Variants of an antibody Fv against an XRE family transcriptional regulator

The target was an XRE family transcriptional regulator from Burkholderiaceae, possibly a single domain of the full protein. Regulators of this family typically bind DNA through a helix-turn-helix fold.

Target sequence: MLPGMTDDIIDAQKHARHLVSANLKSLRKRKGLSQEGFADLAGLHRTYIGNVERETANITLDNLVLIATTLGVEAADLLNKSPEKVADLKLGRRPKTSSPTVEPLPRRKEK

The binder was an antibody Fv, made of a heavy and a light variable domain.

Starting heavy and light chains: VH: EVQLVESGGGLIQPGGSLRLSCAASGLTFSANPMSWVRQAPGKGLEWVSVIFPKGGTLYADSVKGRFTISRDNSKNTLYLQMNSLRAEDTAVYYCARLYLRLDSWGQGTLVTVSS VL: DIQMTQSPSSLSASVGDRVTITCQASQDISNELNWYQQKPGKAPKLLIYDATKLQTGVPSRFSGSGSGTDFTFTISSLQPEDIATYYCQQGYRYPLTFGQGTRLEIK

Backbone model:
């Protein structure tokens, strides 16, 4: 392990999982889908989707693409800043030159 | 180039059944979400249903319980089974690929539900 | 369901004119708005996706703008082959819904 890289890599990994969790929650709820309903559409197990949203899964690239396709977005969109207001967990935030924090998303509910 | 060709439309009485087919080429069919969209004569577009690569489906409320979307990946063919047909189901039915958006469309097949 | 309202319902313009069509969503749909062209007797064709992005092979005279609830589709210089009905469509939430359409004629 190289000096000075451990915190940045671990923080970046946590931030990536947080971004995917926040975007999946936002986009899934936007579509009106429960975790189980979304898992059924994607052909993934409900517990896997739950683990992705709890940030306890290390998502494969293929599953990231499958999730994105089912949500109607590109895979890169799951790693972008999220506009939804969820609990803002700023994992690995650093002064000045740190990775960007997750921006809150506006929540919209189906009438 | 993606090509989608619908077939199976025709004249049917209310309460009848009809099965539409959509033959797809120029894509890896099994990897693509596919949708049906319909257009009543002189009217606008109405989304009907989607099927995802792993078999998950969604339907418009107006067709739930009467229509079933399905796919046969070995034949590169999308289907729409329409049961308990009503006059308001009269439309041109389009097959479309829902890859992020409805980016490729067939030319449609006309379904007329009339006595 | 998200209602999509287009304006105007129809319009006539001359070749070379700038044409603007608007679309309003009943709730915020972010940028999840697509525009389609349907020529008489033909299937719809995707022109603009994600409010502003031009589909491959679509002429650059077509453009889109807006976010949230208010969206605009523009033809910068109308051509004779642009006679069509134009539809907006939201991809934000199922069911996917379309505007009622705008019929464009050439004077």
């Amino acid at each position: 392990m190289l000096p000075g890289m451990t915190d940045d890599i671990i923080d970046a990994q946590k931030h990536a999982r947080h971004l995917v969790s926040a975007n999946l929650k936002s986009l899934r709820k936007r579509k009106g889908l429960s975790q189980e309903g979304f898992a059924d559409l994607a052909g993934l197990h409900r517990t896997y989707i739950g683990n992705v949203e709890r940030e306890t899964a290390n998502i494969t690239l293929d599953n990231l693409v499958l999730i994105a396709t089912t949500l109607g977005v590109e895979a890169a969109d799951l790693l972008n800043k999220s506009p939804e207001k969820v609990a803002d967990l700023k994992l690995g935030r650093r002064p000045k030159t740190s990775s960007p924090t997750v921006e809150p998303l506006p929540r919209r509910k189906e009438k | 180039e993606v090509q989608l060709v619908e077939s199976g439309g025709g004249l049917i009485q209310p309460g009848g059944s009809l099965r539409l087919s959509c033959a797809a080429s120029g894509l890896t069919f099994s990897a693509n979400p596919m949708s049906w969209v319909r257009q009543a004569p002189g009217k606008g577009l109405e989304w009907v249903s989607v099927i995802f690569p792993k078999g998950g489906t969604l339907y418009a409320d107006s067709v739930k319980g009467r229509f079933t979307i399905s796919r046969d990946n070995s034949k590169n063919t999308l289907y729409l089974q329409m049961n308990s047909l009503r006059a308001e189901d009269t439309a041109v039915y389009y097959c479309a690929r829902l890859y992020l958006r409805l980016d490729s469309w067939g030319q449609g097949t006309l379904v007329t539900v009339s006595s | 369901d998200i209602q999509m309202t287009q304006s105007p319902s129809s319009l006539s313009a001359s070749v070379g004119d700038r044409v603007t069509i608007t679309c309003q969503a009943s709730q915020d749909i972010s940028n999840e708005l697509n525009w389609y062209q349907q020529k008489p007797g033909k299937a719809p064709k995707l022109l603009i996706y994600d409010a502003t992005k031009l589909q491959t092979g679509v002429p650059s005279r077509f453009s889109g703008s807006g976010s949230g609830t208010d969206f605009t589709f523009t033809i910068s210089s109308l051509q004779p082959e642009d006679i069509a009905t134009y539809y907006c469509q939201q991809g934000y939430r199922y069911p996917l819904t379309f505007g009622q359409g705008t019929r464009l004629e050439i004077k």

Residues are numbered sequentially along each chain, so the numbers do not follow an antibody scheme. Structures and outcomes alike were computed by a prediction model, and no experiment has confirmed them.

In the starting model, the two chains divided the target's surface between them. The light chain covered a basic helical stretch, target Lys29 to Lys31. Its Glu32, in the first CDR loop, formed a salt bridge with target Arg30. In the third loop, the backbone of Gly91 hydrogen-bonded to target Lys31, the side chain of Arg93 hydrogen-bonded to the backbone of Arg30, and Tyr92 and Tyr94 lay against Arg30 and Lys31. The heavy chain covered a less charged surface. Its Pro33 rested on target Thr69, Phe52 on Leu41 and Thr70, Lys54 on Ala42 and Gly43, and Leu58 on Leu41, while Leu100 in the third loop met Gly72, Val73 and Glu74. Each variant below was compared with the best design up to that point, called the reference.

The first variant combined two heavy-chain mutations, glycine 56 to aspartate and leucine 100 to valine. The reference was predicted to be much the better binder, and it was kept. Gly56 had sat at the edge of the interface, near target Asp40 and Leu41, whereas Leu100 had lain squarely against Gly72, Val73 and Glu74. The variant's interface was not modelled reliably, so its new contacts could not be read. One possible reason is that position 56 had little room for any side chain, but the two mutations were never separated.

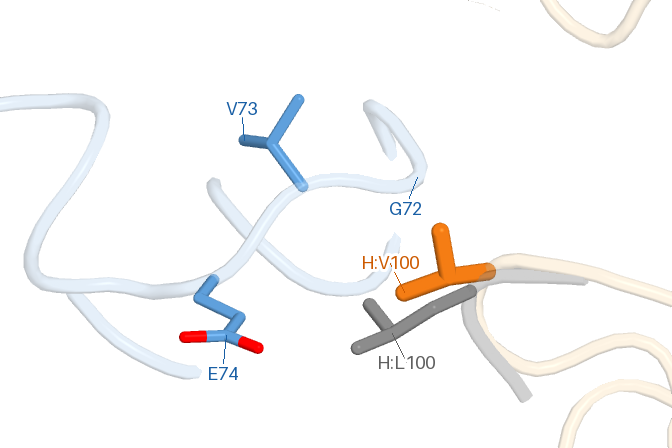
Heavy-chain leucine 100 to valine, with the old side chain in gray, the new one in orange and target Gly72, Val73 and Glu74 in blue, the variant laid onto the earlier design's pose. The close-ups each come from a single predicted structure, whose polar contacts are dashed; the text counts only contacts that most of the models share.

Next came a light-chain mutation, arginine 93 to tyrosine. This form was predicted to grip the target less tightly, and the reference stood. Arg93 had lain along target Arg30 and Lys31 while its side chain hydrogen-bonded to the backbone of Arg30. Tyr93 still covered both residues but made no such hydrogen bond, and the binder shifted its pose. The lost bond probably mattered more than the preserved contact area.

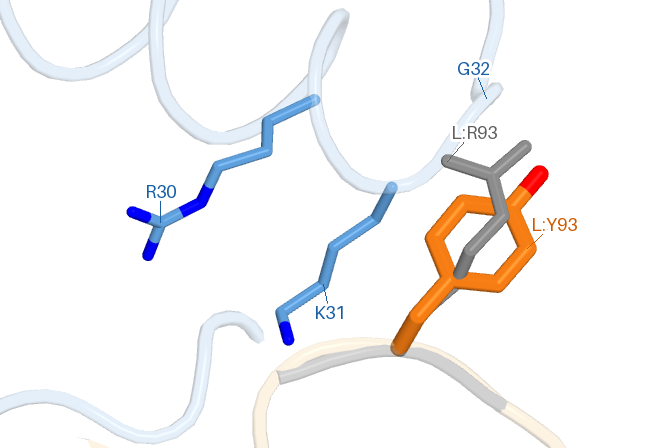
Light-chain arginine 93 to tyrosine beside target Arg30, Lys31 and Gly32, with the old binder laid onto the new pose.

Another variant paired heavy leucine 100 to lysine with light serine 30 to phenylalanine. Affinity for the target was predicted to increase, and both mutations were carried into the reference. Lys100 kept the contacts with target Gly72, Val73 and Glu74 and added a salt bridge to Glu74, a natural match of opposite charges. Phe30 touched target Arg30 only lightly, as Ser30 had, but light Glu32 now bridged Lys31 as well as Arg30. The new salt bridges may explain the gain, though the share owed to each mutation was unknown.

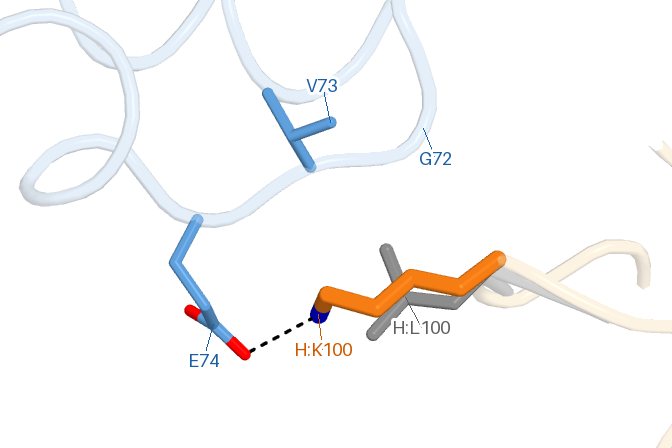
Heavy-chain leucine 100 to lysine beside target Gly72, Val73 and Glu74, with the old binder laid onto the new pose.

Two light-chain mutations followed together, glutamate 32 to glycine and arginine 93 to leucine. Put simply, they were predicted to make the binder stick to the target far less tightly, so neither was kept. Glu32 had bridged target Arg30 and Lys31, and Gly32 had no side chain to replace it. Arg93 had hydrogen-bonded to the backbone of Lys29 and Arg30; Leu93 kept only its contact with Lys31. The likely cause was the loss of polar contacts with the basic helix, but this variant could not say which loss weighed more.

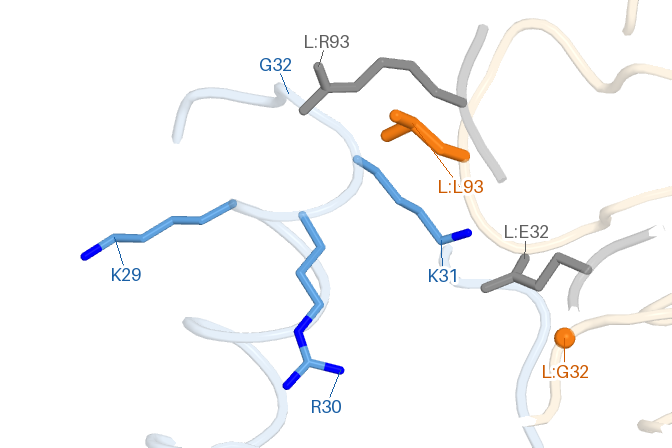
Light-chain arginine 93 to leucine and glutamate 32 to glycine, shown with target Lys29, Arg30, Lys31 and Gly32.

The light-chain mutation glycine 91 to aspartate was tried alone. The reference was predicted to be matched as a binder, and without an advantage the mutation was not adopted. The contact at this position came from the backbone, which hydrogen-bonded to target Lys31 both before and after. Asp91 added a negative charge near a basic surface, but its side chain made no recorded contact. The pose shifted and light Glu32 lost its bridge to Lys31, with no clear predicted cost.

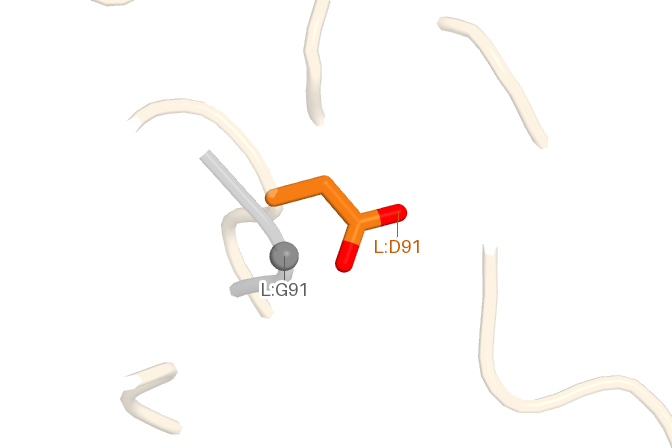
Light-chain glycine 91 to aspartate, with no target residue close enough to be drawn.

A further single mutation changed light glutamate 32 to leucine. This form was predicted to grip the target far less tightly, and the reference was unchanged. Glu32 had formed salt bridges with target Arg30 and Lys31; Leu32 made no steady contact with the target, and the pose moved. Because nothing else was altered, the result pointed to the acid itself: an uncharged side chain presumably could not satisfy two basic residues.

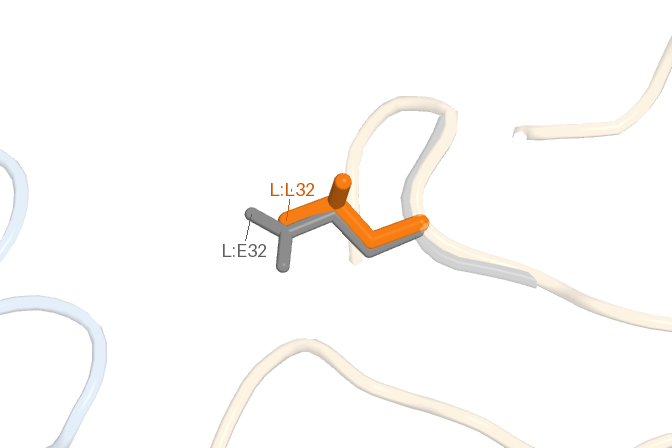
Light-chain glutamate 32 to leucine, with the old binder laid onto the new pose and no target residue close enough to be drawn.

The next variant joined heavy tyrosine 99 to asparagine with light phenylalanine 30 to tyrosine. Affinity was predicted to increase, and both mutations entered the reference. Tyr99 had only grazed target Glu74, and Asn99 made no steady contact at all. Tyr30, by contrast, settled against target Arg30, where Phe30 had merely brushed it. The pose shifted, bringing heavy Pro53 onto Thr69 while heavy Lys54 drew away from Gly43. The fuller contact at Arg30 may have helped, but the pair was never split.

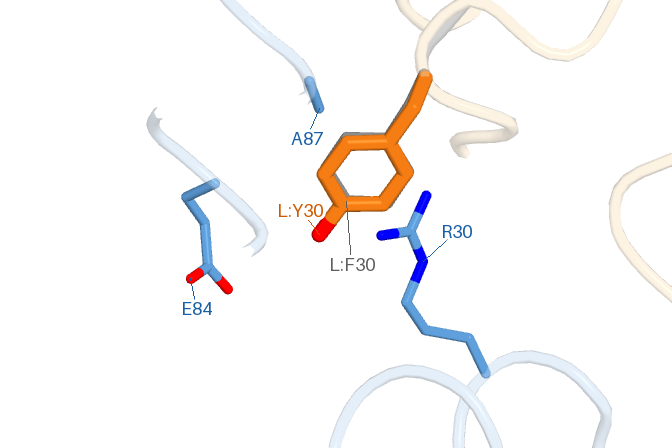
Light-chain phenylalanine 30 to tyrosine beside target Arg30, Glu84 and Ala87, with the old binder laid onto the new pose.

Heavy lysine 54 to serine was then combined with light aspartate 50 to leucine. Put simply, the pair was predicted to make the binder stick to the target less tightly, and the reference stayed in place. Lys54 had reached across target Ala42 and Leu66. Ser54 kept Ala42 and gained a side-chain hydrogen bond to the backbone of Leu41, but lost Leu66, perhaps because it was shorter. Light residue 50 made no steady contact in either form. The pose also shifted, bringing light Tyr94 against Lys31, so the blame could not be assigned firmly.

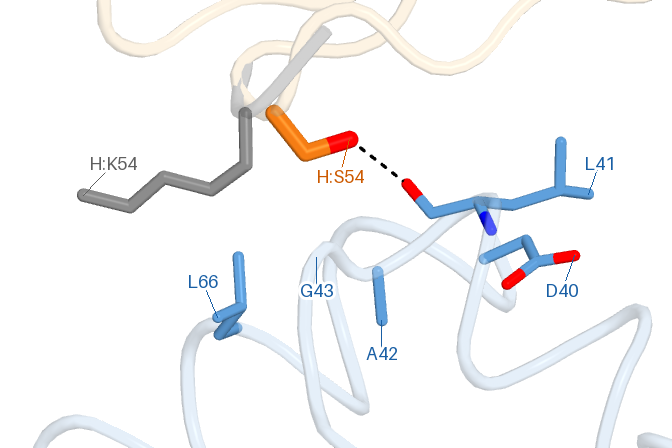
Heavy-chain lysine 54 to serine, shown with target Asp40, Leu41, Ala42, Gly43 and Leu66.

Light glycine 91 to aspartate was tested again, now in the newer reference. The two were predicted to be matched as binders of the target, and Gly91 was retained. The backbone hydrogen bond to target Lys31 again survived the change, and heavy Lys54 regained contact with Gly43 as the pose shifted. That the backbone did the work here probably explains the tolerance.

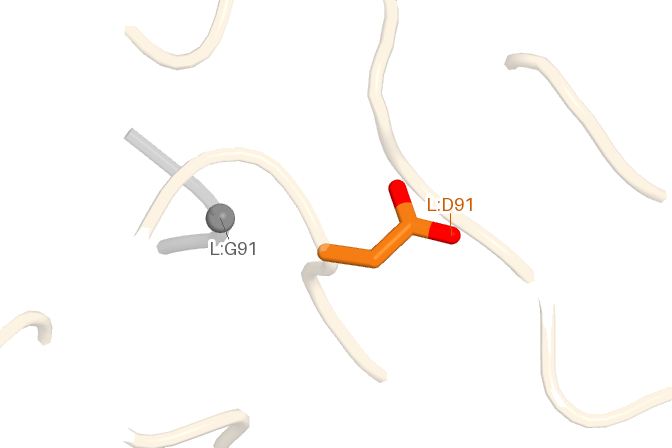
Light-chain glycine 91 to aspartate in the newer reference, with no target residue close enough to be drawn.

The neighboring light-chain position was changed next, tyrosine 92 to threonine. This form was predicted to grip the target more tightly, and Thr92 joined the reference. Like Tyr92, it lay against target Arg30 and hydrogen-bonded through its backbone to Lys31. Light Arg93 lost its hydrogen bond to the backbone of Lys29 but kept the one to Arg30. The pose shifted, yet none of the listed contacts explained the gain.

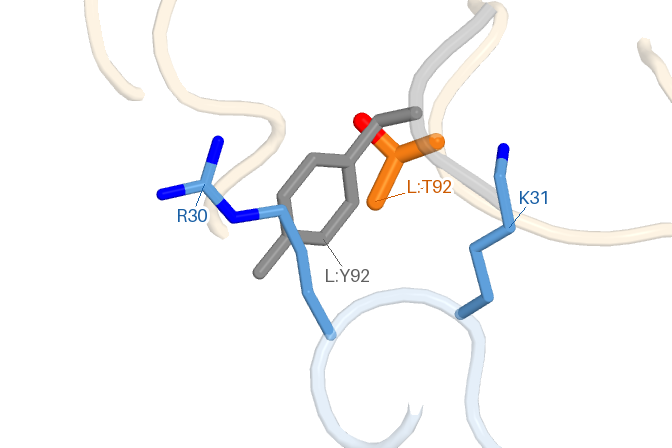
Light-chain tyrosine 92 to threonine beside target Arg30 and Lys31.

Heavy proline 33 to arginine was a single mutation in the first CDR loop. Affinity was predicted to decrease, and the reference kept its proline. Pro33 had rested firmly on target Thr69. Arg33 made only glancing contact with Thr69, Thr70 and Gly72, and the pose shifted. A long, charged side chain was probably a poorer fit than compact proline on this uncharged patch.

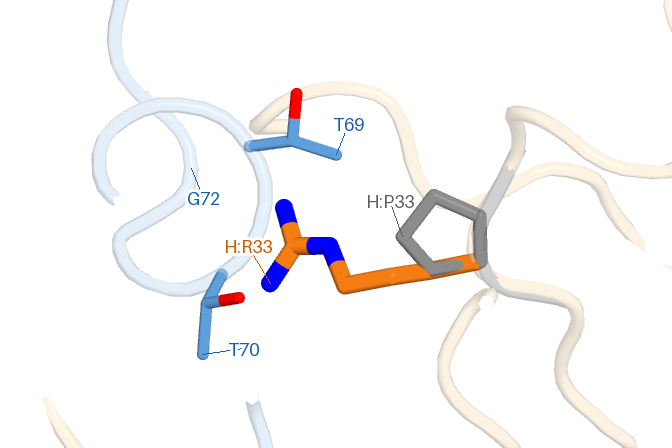
Heavy-chain proline 33 to arginine beside target Thr69, Thr70 and Gly72, with the old binder laid onto the new pose.

Heavy lysine 100 was then returned to leucine, with the rest of the reference untouched. Put simply, this was predicted to leave the binder sticking to the target just as before, and Lys100 stayed. Leu100 kept the contacts with target Gly72, Val73 and Glu74 but gave up the salt bridge to Glu74. Light Tyr30 gained a contact with Glu84, which may have offset that loss. In this setting, the bridge was not essential.

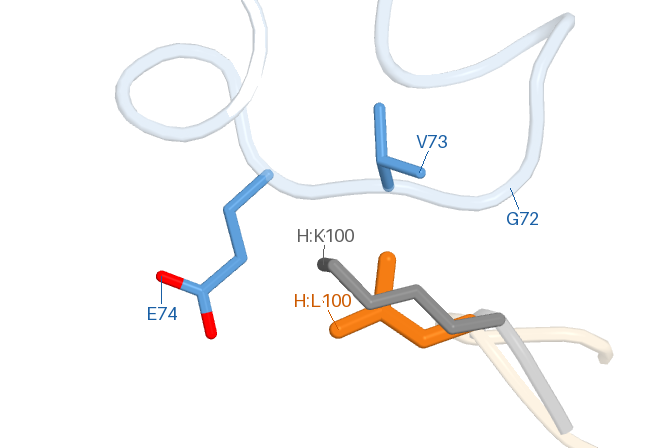
Heavy-chain lysine 100 to leucine beside target Gly72, Val73 and Glu74, with the old binder laid onto the new pose.

Two more heavy-chain mutations were made together, glycine 56 to valine and leucine 58 to tyrosine. The reference was predicted to outperform this variant by a wide margin, and it remained. Gly56 had skirted target Asp40 and Leu41, while Leu58 had lain against Leu41. The new interface was again too uncertain to interpret. Added bulk at both positions may have been hard to accommodate, but neither mutation was tested alone.

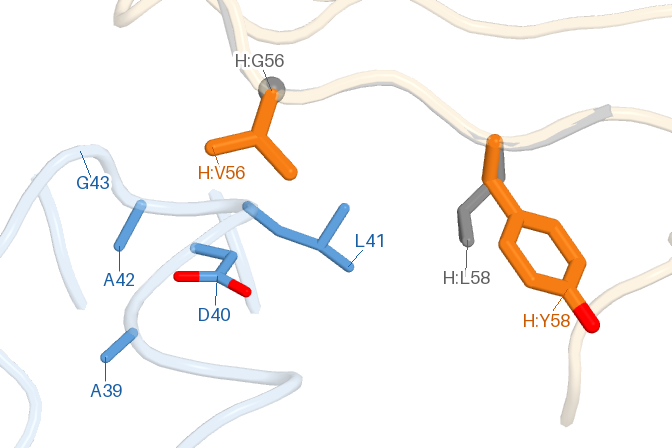
Heavy-chain glycine 56 to valine and leucine 58 to tyrosine near target Asp40, Leu41 and Ala42, the variant laid onto the earlier design's pose.

Heavy proline 53 to histidine was paired with light tyrosine 30 to tryptophan. This form was predicted to grip the target far less tightly, and neither mutation was kept. His53 held Thr69 and even added Leu66, while Trp30 still lay against Arg30. The pose shifted, but the contacts themselves did not account for so large a loss, nor did they show which mutation caused it.

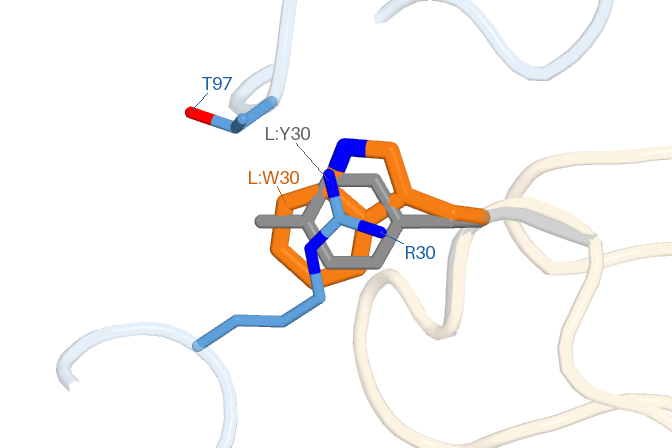
Light-chain tyrosine 30 to tryptophan beside target Arg30 and Thr97, with the old binder laid onto the new pose.

Another pair joined heavy phenylalanine 52 to leucine with light arginine 93 to glutamate. Affinity was predicted to decrease, and the reference was left as it was. Leu52 kept the contacts with target Leu41 and Thr70. Glu93 still lay against Lys31 but lost the side-chain hydrogen bond to the backbone of Arg30. That loss was the likelier reason, although the smaller residue at heavy 52 could not be ruled out.

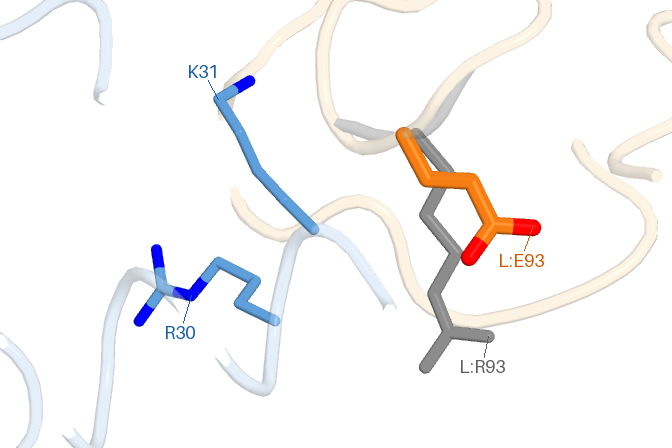
Light-chain arginine 93 to glutamate beside target Arg30 and Lys31, with the old binder laid onto the new pose.

The overall best design was therefore the reference reached with light Thr92. It differed from the start at heavy Asn99 and Lys100 and at light Tyr30 and Thr92, and it was predicted to bind far better than the starting design.

Final heavy and light chains: VH: EVQLVESGGGLIQPGGSLRLSCAASGLTFSANPMSWVRQAPGKGLEWVSVIFPKGGTLYADSVKGRFTISRDNSKNTLYLQMNSLRAEDTAVYYCARLNKRLDSWGQGTLVTVSS VL: DIQMTQSPSSLSASVGDRVTITCQASQDIYNELNWYQQKPGKAPKLLIYDATKLQTGVPSRFSGSGSGTDFTFTISSLQPEDIATYYCQQGTRYPLTFGQGTRLEIK

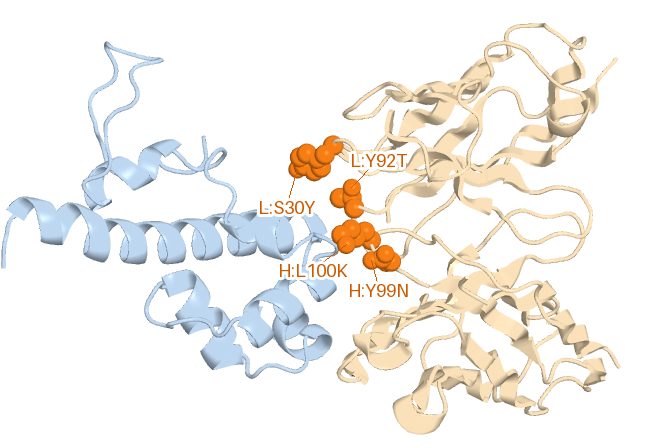
The whole final complex, with the target in pale blue, the binder in pale orange and the side chains that differ from the start as orange spheres.

For the target's basic helix, the predictions favored a light chain with an acid at position 32 and arginine at 93. Glu32 had the clearest support, since leucine alone brought a large predicted loss. Arg93 was better than tyrosine in a direct test; leucine and glutamate also fared worse, though each came with a second mutation. All three lacked the hydrogen bond to the backbone of Arg30, so opposite charge alone was no substitute. Position 91 needed its backbone contact with Lys31 and tolerated glycine or aspartate. Threonine was favored over tyrosine at 92, for reasons the contacts left open. Tyrosine at 30 belonged to the best design, but its own contribution was never isolated.

On the heavy chain, the predictions favored compact Pro33 against Thr69 and advised against arginine there. Position 100 accepted lysine or leucine against Gly72, Val73 and Glu74; valine was tried only alongside a change at Gly56, so its failure proved little. Keeping Gly56 and Leu58 near Asp40 and Leu41 was the cautious choice, because every variant that altered them did far worse, always with more than one mutation. Phe52, Pro53 and Lys54 also merited keeping, with the same reservation. Asn99 made no steady contact, and its value remained unproven.